# Side-chain preferences of a nanobody against the copper chaperone PCu(A)C

The binder covers a methionine-rich stretch of β-strands and the neighbouring loops on the copper chaperone PCu(A)C from Hyphomicrobiales. This surface combines hydrophobic side chains with exposed backbone groups that can form hydrogen bonds. Every structure and binding outcome described here is computed rather than measured.

Target sequence: MRNFIRILAASAALVYSSTAFAHEFSVGDIVINHPWTRATSPAAKVGGGYFEAVNNGTVDDRLVGASSPAASRVEIHKMEMADGIMKMRPVPDGMAIAGGDKIELAPGGYHLMLIDLTEPIREGDMVPVTLQFEMAGSVEVELVAGALGQAQSDHQGGSALSHDGED

Starting nanobody (VHH) sequence: QWQLVESGGGLVQAGGSLRLSCTASGFTISNHFFGWYRQTAGNEREWVAMISPDGSTGYADSVKGRFTISRDNAKNTVYLQMNSLKPEDTAVYYCATIDPRRRGETSWGQGTPVTVSS

Structure prediction before any mutation:
Amino acid sequence: MRNFIRILAASAALVYSSTAFAHEFSVGDIVINHPWTRATSPAAKVGGGYFEAVNNGTVDDRLVGASSPAASRVEIHKMEMADGIMKMRPVPDGMAIAGGDKIELAPGGYHLMLIDLTEPIREGDMVPVTLQFEMAGSVEVELVAGALGQAQSDHQGGSALSHDGED
Amino acid sequence: QWQLVESGGGLVQAGGSLRLSCTASGFTISNHFFGWYRQTAGNEREWVAMISPDGSTGYADSVKGRFTISRDNAKNTVYLQMNSLKPEDTAVYYCATIDPRRRGETSWGQGTPVTVSS
């Protein structure tokens, strides 16, 4: 085995780790992509958490829970239409991720809910969240906080929205 | 007592605009999701728009680009700005709220009627 190759690999890993810090985490066969959140208003005590999880293995798994030092508790919720009414429900049994499959947590669907935030989330914050998978175990990810939703540019739903006079 | 009170409805000509308000009393809205819904006689309620505590928004396809939901936590009020109104927007409009810290409970306003004449 060549020692200089190990040195080069370590240097490349450090550089790659800095780059990967922005977007990707893994545990076992599960890969977590694009973990993100949004800044909250100063008075808000709840925040959202979003990401994609891909199961690259053959063993079925399940996202069973999450926690964060940034909140008193983290719950998995889903937005769903029931009898013409949008409802948000806890998902206490978690989300199944079959081998070779993926799940997406996004604002209009399944999402993490960070409940009783210790402080407001600010744009640019890196919010630590530990995800618990039934088979793969636990992984700490960092949610990258984007701008407060009402402050977004005119790309949201077209230019006629929040920047409307003239977006 | 917890209440949501909608206002701002009325009669408007097609192409016109209205701004609906939903004011909460008895609680503060900082942590609440809000939705606007509408209902015509003989039909089920139709979801129109939602806004999260962090200001993320969503819209039904039928209103995208014409309607804007917003919130003003200091005034304890959520708004629906309705532009380019069409006769098919005629309905009773309801606001509804969800506190994500309380499981399964949706609170509704009494509704405000909107009529868009051709």

Residues are numbered sequentially along each chain, without an antibody numbering scheme, and edited positions always belong to the binder. Each design is built on and compared with the baseline, the best design up to that point, beginning with the starting sequence.

## The methionine patch and its margins

The first design changes F to W at position 33 in CDR1, where the phenylalanine rests against target M88 and M113. Should the binder carry this edit, its affinity is predicted to fall sharply. No reliable binding pose emerges, and the edit is dropped. The larger indole ring may not fit the space between the methionines.

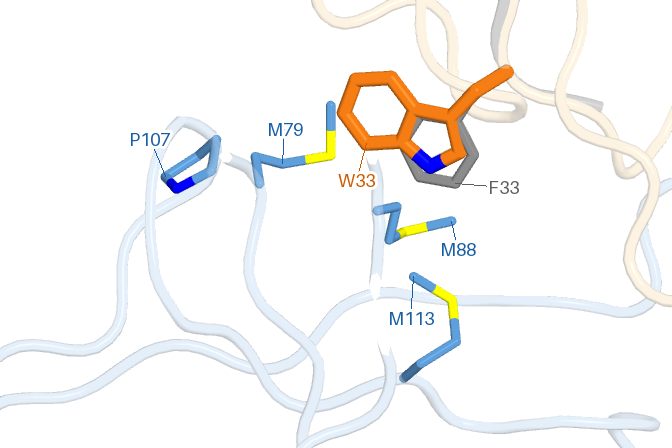
F to W at position 33, overlaid on the earlier pose, with the old side chain gray, the new one orange and target M79, M88, P107 and M113 blue. Here and below, any dashes link polar atoms that lie close in one sampled model; the text counts only contacts that most of the models share.

The next design combines S to I at position 30 in CDR1 with P to Y at position 100 in CDR3. The serine touches target A43, and the proline lies against target V46, M88 and M113. The binder with both edits is predicted to underperform the baseline. It cannot be placed confidently on the target, so contacts cannot show which edit is responsible, and neither is kept.

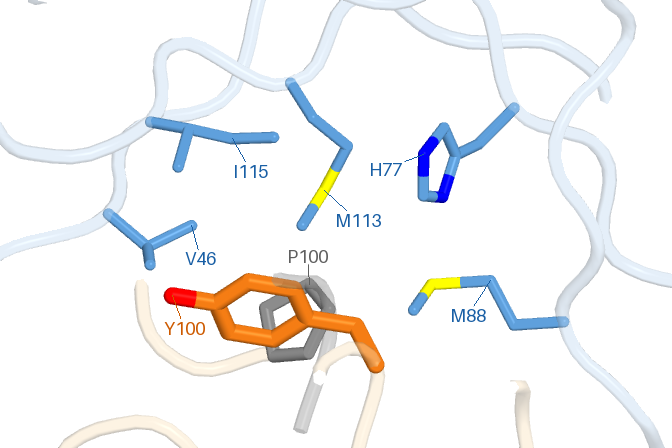
P to Y at position 100, with target V46, H77, M88, M113 and I115.

Changing F to M at position 33 replaces the ring that meets target M88 and M113 with a flexible chain. Assessed computationally, this binder falls far below the baseline. Its pose is uncertain, and phenylalanine stays. Since both tryptophan and methionine fare badly, the site probably depends on the shape of the phenyl ring as well as its hydrophobicity.

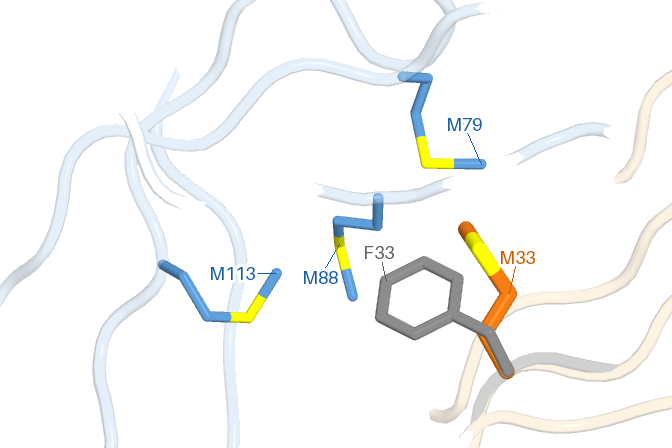
F to M at position 33, overlaid on the earlier pose, with target M79, M88 and M113.

In CDR2, S to T at position 56 adds a methyl group to a residue that hydrogen-bonds to target R38. After this edit, the binder is expected to bind about as before. Threonine preserves the bond, which may explain the similar result, although binder R71 loses a backbone hydrogen bond with target Q150. The baseline is unchanged.

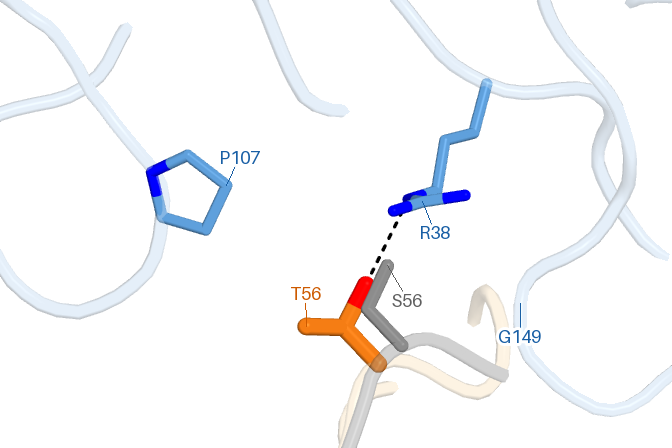
S to T at position 56, with target R38, P107 and G149.

Another design makes P to Y at position 100 alone, replacing the proline against target V46, M88 and M113. Modelling suggests much poorer binding, and the edit is set aside. No dependable pose is found, so tyrosine is enough to unsettle the prediction without the edit at position 30. Proline is compact and restricts the backbone, and either property could help CDR3 fit here.

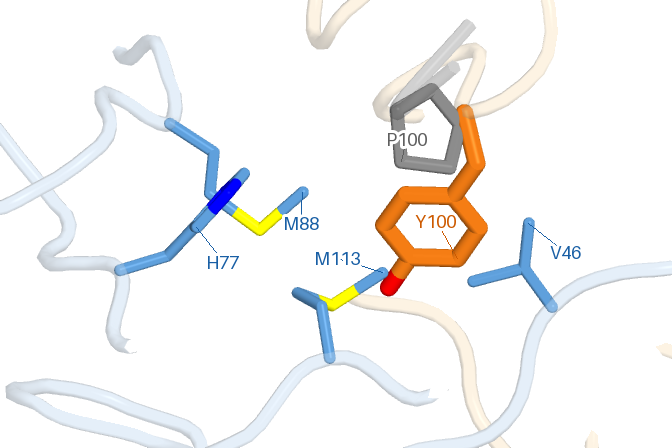
P to Y at position 100, with target V46, H77, M88 and M113.

## The rim of the site

The edit G to L at position 58 places a side chain in CDR2 where glycine has no consistent contact with the target. With this edit, predicted affinity rises. Leucine reaches the target loop at P107 and G108, while binder I98 loses contact with target K87 and binder R71 loses its bond to target Q150. Covering the loop with a nonpolar group probably outweighs those losses, and this design becomes the baseline.

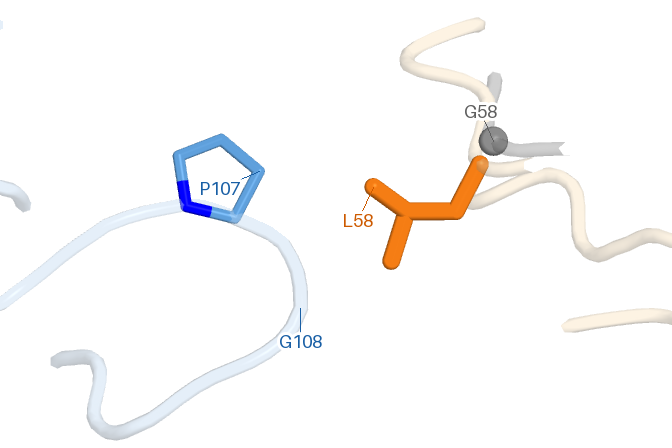
G to L at position 58, with target P107 and G108.

On this background comes S to T at position 56, where serine now touches target P107 as well as bonding to target R38. The binder with threonine is predicted to outbind the baseline, and the edit is carried forward. Both contacts persist, binder R71 regains its bond to target Q150, and binder R101 meets target I115. The same edit is neutral with glycine at position 58, so its value appears to depend on the nearby leucine.

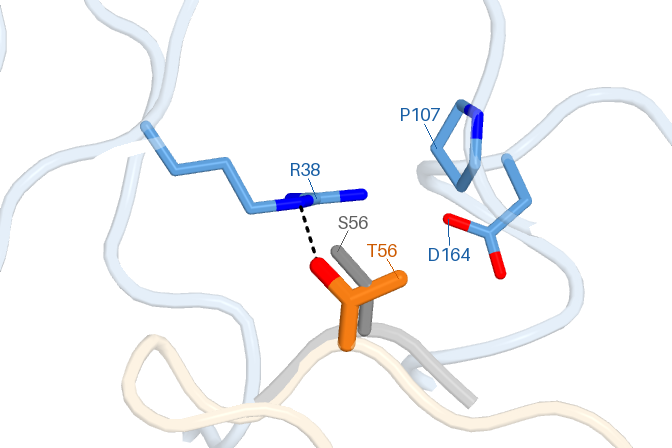
S to T at position 56, with target R38, P107 and D164.

In CDR3, R to F at position 103 replaces an arginine that forms a salt bridge with target E75. In the computed comparison, the binder performs like the baseline, and arginine is retained. Phenylalanine lies against target H77 and P90. Elsewhere, binder L58 picks up target P107 again, while binder N31 loses its packing against target A44 and V46. The exchange of a charge pair for ring contacts seems roughly even.

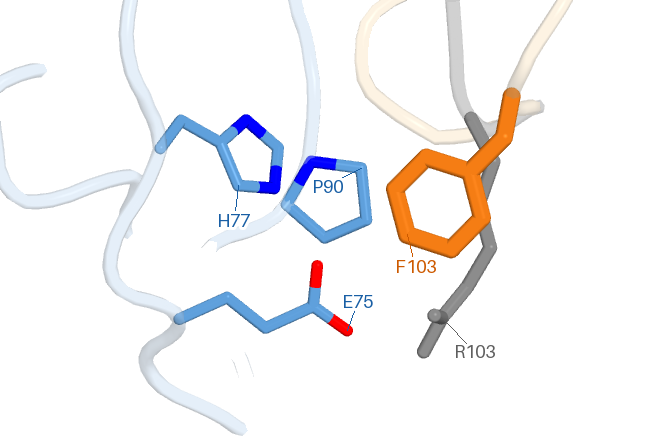
R to F at position 103, with target E75, H77 and P90.

The following design pairs S to V at position 30 with S to F at position 52 in CDR2. The former serine touches target A43, and the latter has no stable partner. After these edits, the binder is expected to bind more tightly, and both enter the baseline. Valine covers target A43 and A44, and phenylalanine spans target M79 and P107.

The pose also shifts. Binder M50 meets target M86, binder L58 touches target P107, and binder G55 forms a backbone bond with target Q150, while binder R71 loses its bond to that residue and binder N31 leaves target A44. Added hydrophobic burial is a plausible cause of the gain, but this design cannot divide the credit between the edits.

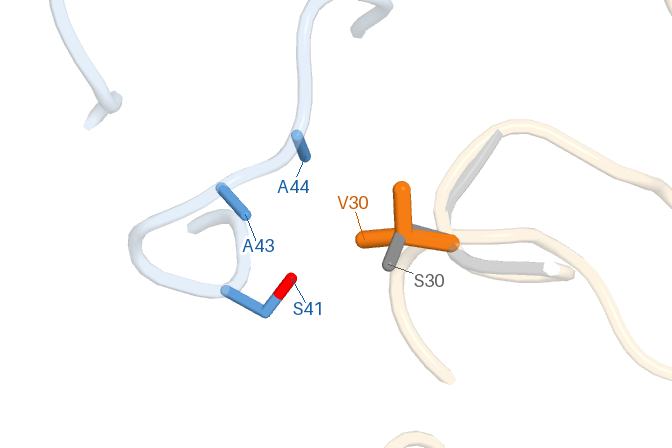
S to V at position 30, with target S41, A43 and A44.

## The surface around target M79 and P107

Changing F to I at position 52 substitutes a branched aliphatic group for the ring on target M79 and P107. The calculation suggests poorer binding, and phenylalanine stays. Isoleucine loses both contacts and only grazes target Y50, so it is probably too short to span this surface.

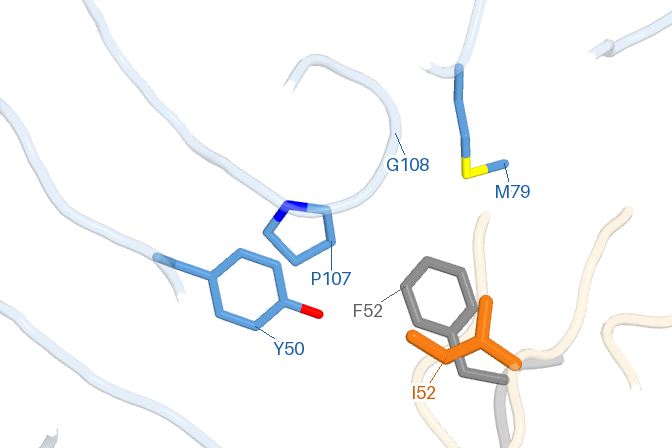
F to I at position 52, with target Y50, M79, P107 and G108.

A paired design changes F to N at position 52 and L to W at position 58. Both original residues touch target P107, and the phenylalanine also meets target M79. Should the binder carry this pair, its affinity is expected to fall, so neither edit is adopted. Asparagine merely brushes target Y50, whereas tryptophan covers target M79, P107 and G108. A ring at position 58 apparently does not replace one at position 52, though the separate effects are unknown.

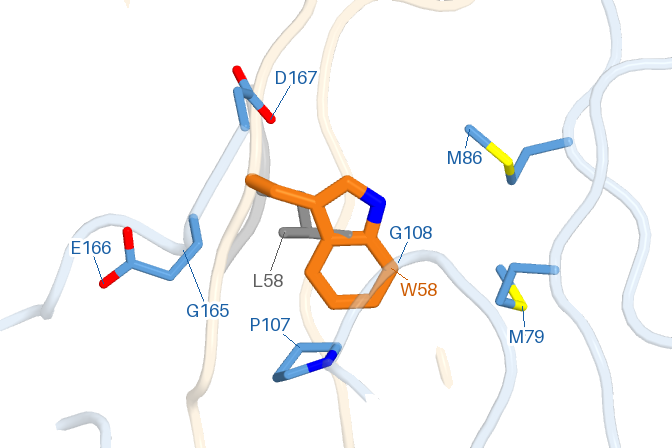
L to W at position 58, with nearby target residues including M79, M86, P107 and G108.

## Backbone contacts and the hydrophobic centre

In CDR1, N to R at position 31 replaces an asparagine that hydrogen-bonds to the backbone of target K45 and sits against target K45 and V46. The binder with arginine is predicted to trail the baseline by a wide margin, and the edit is rejected. Of those contacts, only the one with target V46 survives. Binder I98 also loses target M88, and binder R101 loses target V46. The short amide probably suits the backbone geometry, while a long cationic chain may be unfavorable beside a lysine.

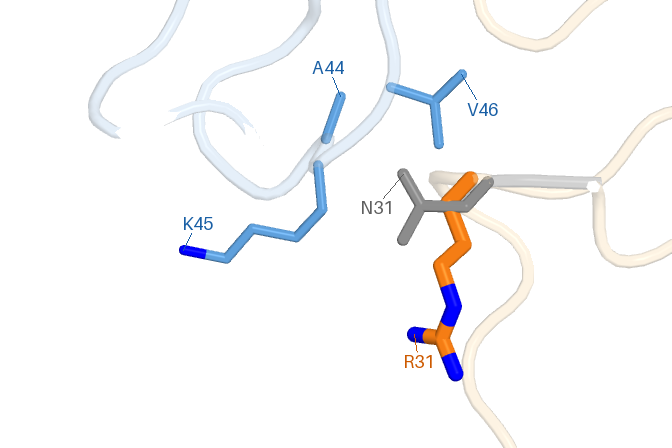
N to R at position 31, with target A44, K45 and V46.

The edit M to F at position 50 alters a CDR2 residue lying against target M79 and M86. When assessed, its modelled binding is level with the baseline, which keeps methionine. The ring retains both partners, although binder F33 loses target M79 and binder L58 loses target P107. The position seems to accept either hydrophobic shape.

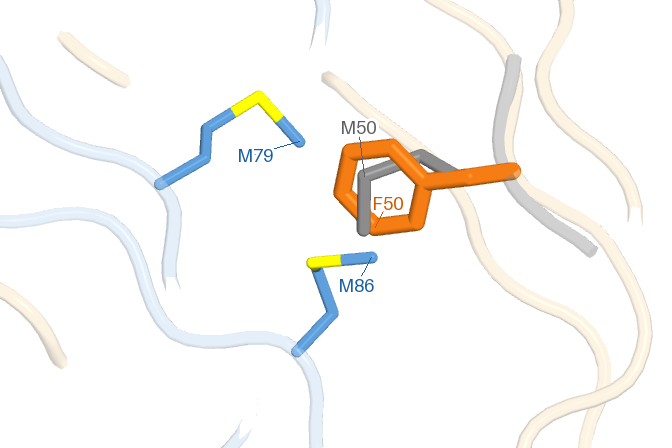
M to F at position 50, with target M79 and M86.

Also in CDR2, D to E at position 54 is combined with L to V at position 58. Aspartate lies against target R38 and shares a backbone hydrogen bond with target G149, while leucine touches target P107. After these edits, the binder is predicted to bind far more loosely, and both are discarded.

Glutamate keeps the aspartate's contacts, reaches target T40 and hydrogen-bonds to target Y50, and valine touches target P107 and G108. The pose shifts, and binder N31 loses target V46. The longer acid may displace the binder, but the contacts do not explain so large a drop, and neither edit is isolated.

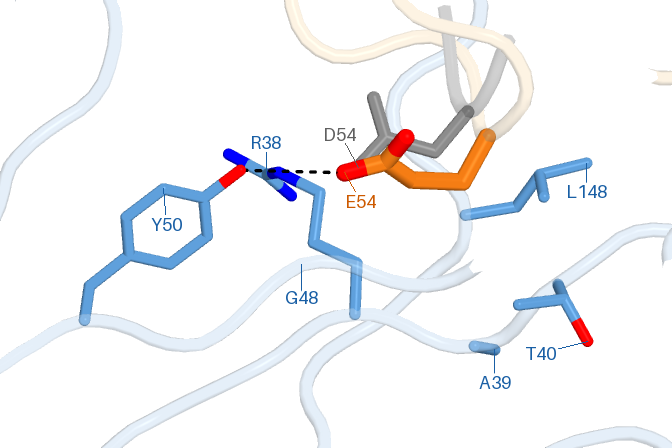
D to E at position 54, with target R38, A39, T40, G48, Y50 and L148.

Another design joins F to N at position 52 with L to E at position 58, replacing the ring on target M79 and P107 and the leucine on target P107. Modelling points to weaker binding, and the baseline stands. Asparagine scarcely reaches target Y50, and glutamate makes only glancing contact with target P107 and G108. In the shifted pose, binder I98 gains target K87, but the backbone bonds from binder W47 to target G84 and from binder G55 to target Q150 disappear. Together, these polar side chains probably leave a nonpolar surface poorly covered.

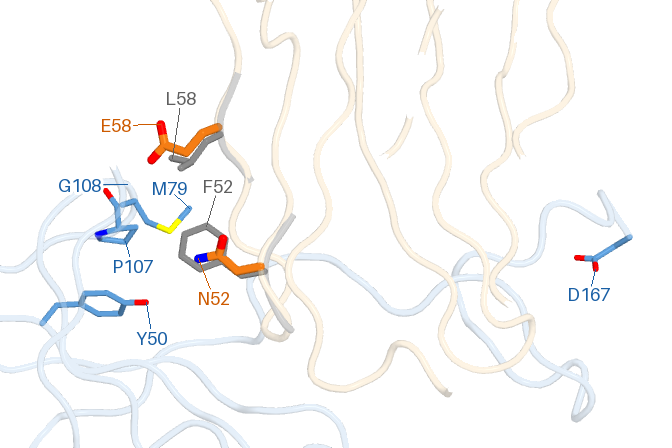
F to N at position 52 and L to E at position 58, with target Y50, M79, P107, G108 and D167.

In CDR3, P to F at position 100 replaces a proline that now contacts target V46 and M113. With phenylalanine here, predicted affinity falls, and proline is kept. The ring holds those contacts and adds target M88 and I115, but binder P53 and R101 both lose target V46. As with tyrosine, extra bulk or a less constrained backbone may disturb the surrounding fit.

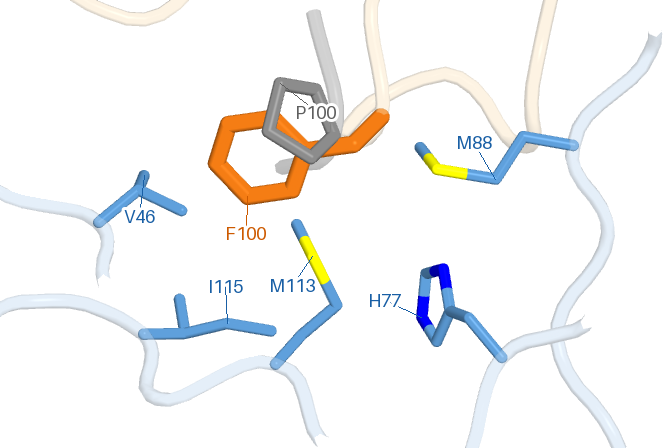
P to F at position 100, with target V46, H77, M88, M113 and I115.

## The CDR2 flank

The edit Y to N at position 59 changes a CDR2 residue with no persistent target contact. The binder with asparagine is predicted to match the baseline, and the edit is not carried forward. Asparagine also lacks a stable partner, which probably explains the tolerance. Binder R71 regains its bond to target Q150, an interaction that comes and goes without tracking the outcomes.

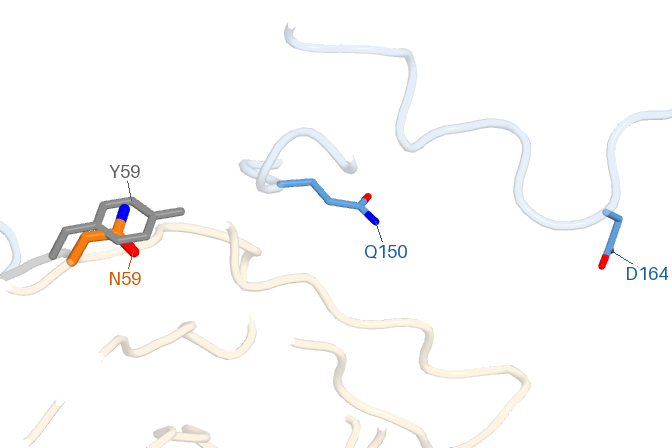
Y to N at position 59, with target Q150 and D164.

Changing F to Y at position 52 adds a hydroxyl to the ring against target M79 and P107. On computational assessment, the binder performs about as well as the baseline, and phenylalanine remains. Tyrosine preserves both contacts and hydrogen-bonds to the backbone of target G108. That bond may only repay the cost of removing water from the hydroxyl.

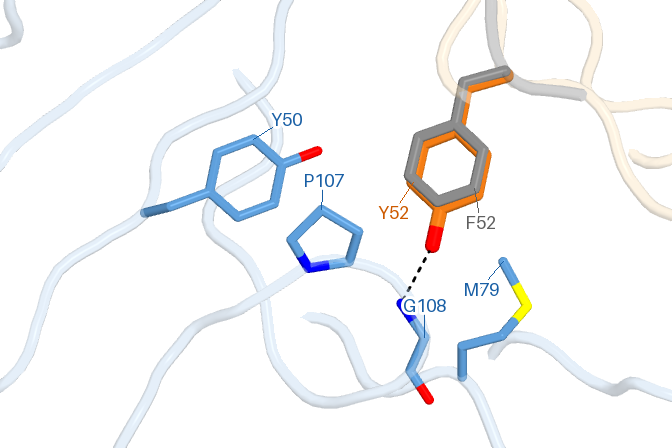
F to Y at position 52, with target Y50, M79, P107 and G108.

## The whole interface

The best design overall carries S to V at position 30, S to F at position 52, S to T at position 56 and G to L at position 58. Its predicted binding is far better than that of the starting design, and its interface is modelled with confidence.

Final sequence: QWQLVESGGGLVQAGGSLRLSCTASGFTIVNHFFGWYRQTAGNEREWVAMIFPDGTTLYADSVKGRFTISRDNAKNTVYLQMNSLKPEDTAVYYCATIDPRRRGETSWGQGTPVTVSS

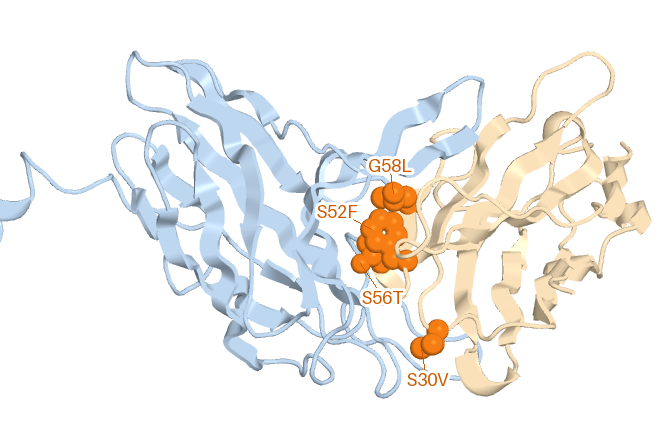
The final complex, with the target pale blue, the binder pale orange and the side chains that differ from the start as orange spheres.

The predictions favor closely fitted hydrophobic side chains over the target's methionines. Binder F33 covers target M79, M88 and M113, and the compact binder P100 sits against target V46 and M113. Binder position 52 does best with an aromatic ring, F or Y, across target M79 and P107, while position 50 accepts M or F. Binder L58 extends coverage of the target's P107 loop, and binder V30 suits the alanine rim, although its own contribution is untested. The unedited framework residues Y37, W47 and W108 of the binder cover target M81, I85 and M86.

At the polar contacts, the predictions favor short side chains: binder N31 against the backbone of target K45, and binder D54 and T56 beside target R38, with threonine helping in the presence of binder L58. Binder positions 59 and 103 tolerate the edits tried. The predictions disfavor W or M at position 33, aromatic rings at 100, R at 31, I at 52, N at 52 paired with W or E at 58, and E at 54 paired with V at 58. On this surface, added contacts alone do not ensure better predicted binding, and the fit of neighbouring residues needs equal attention.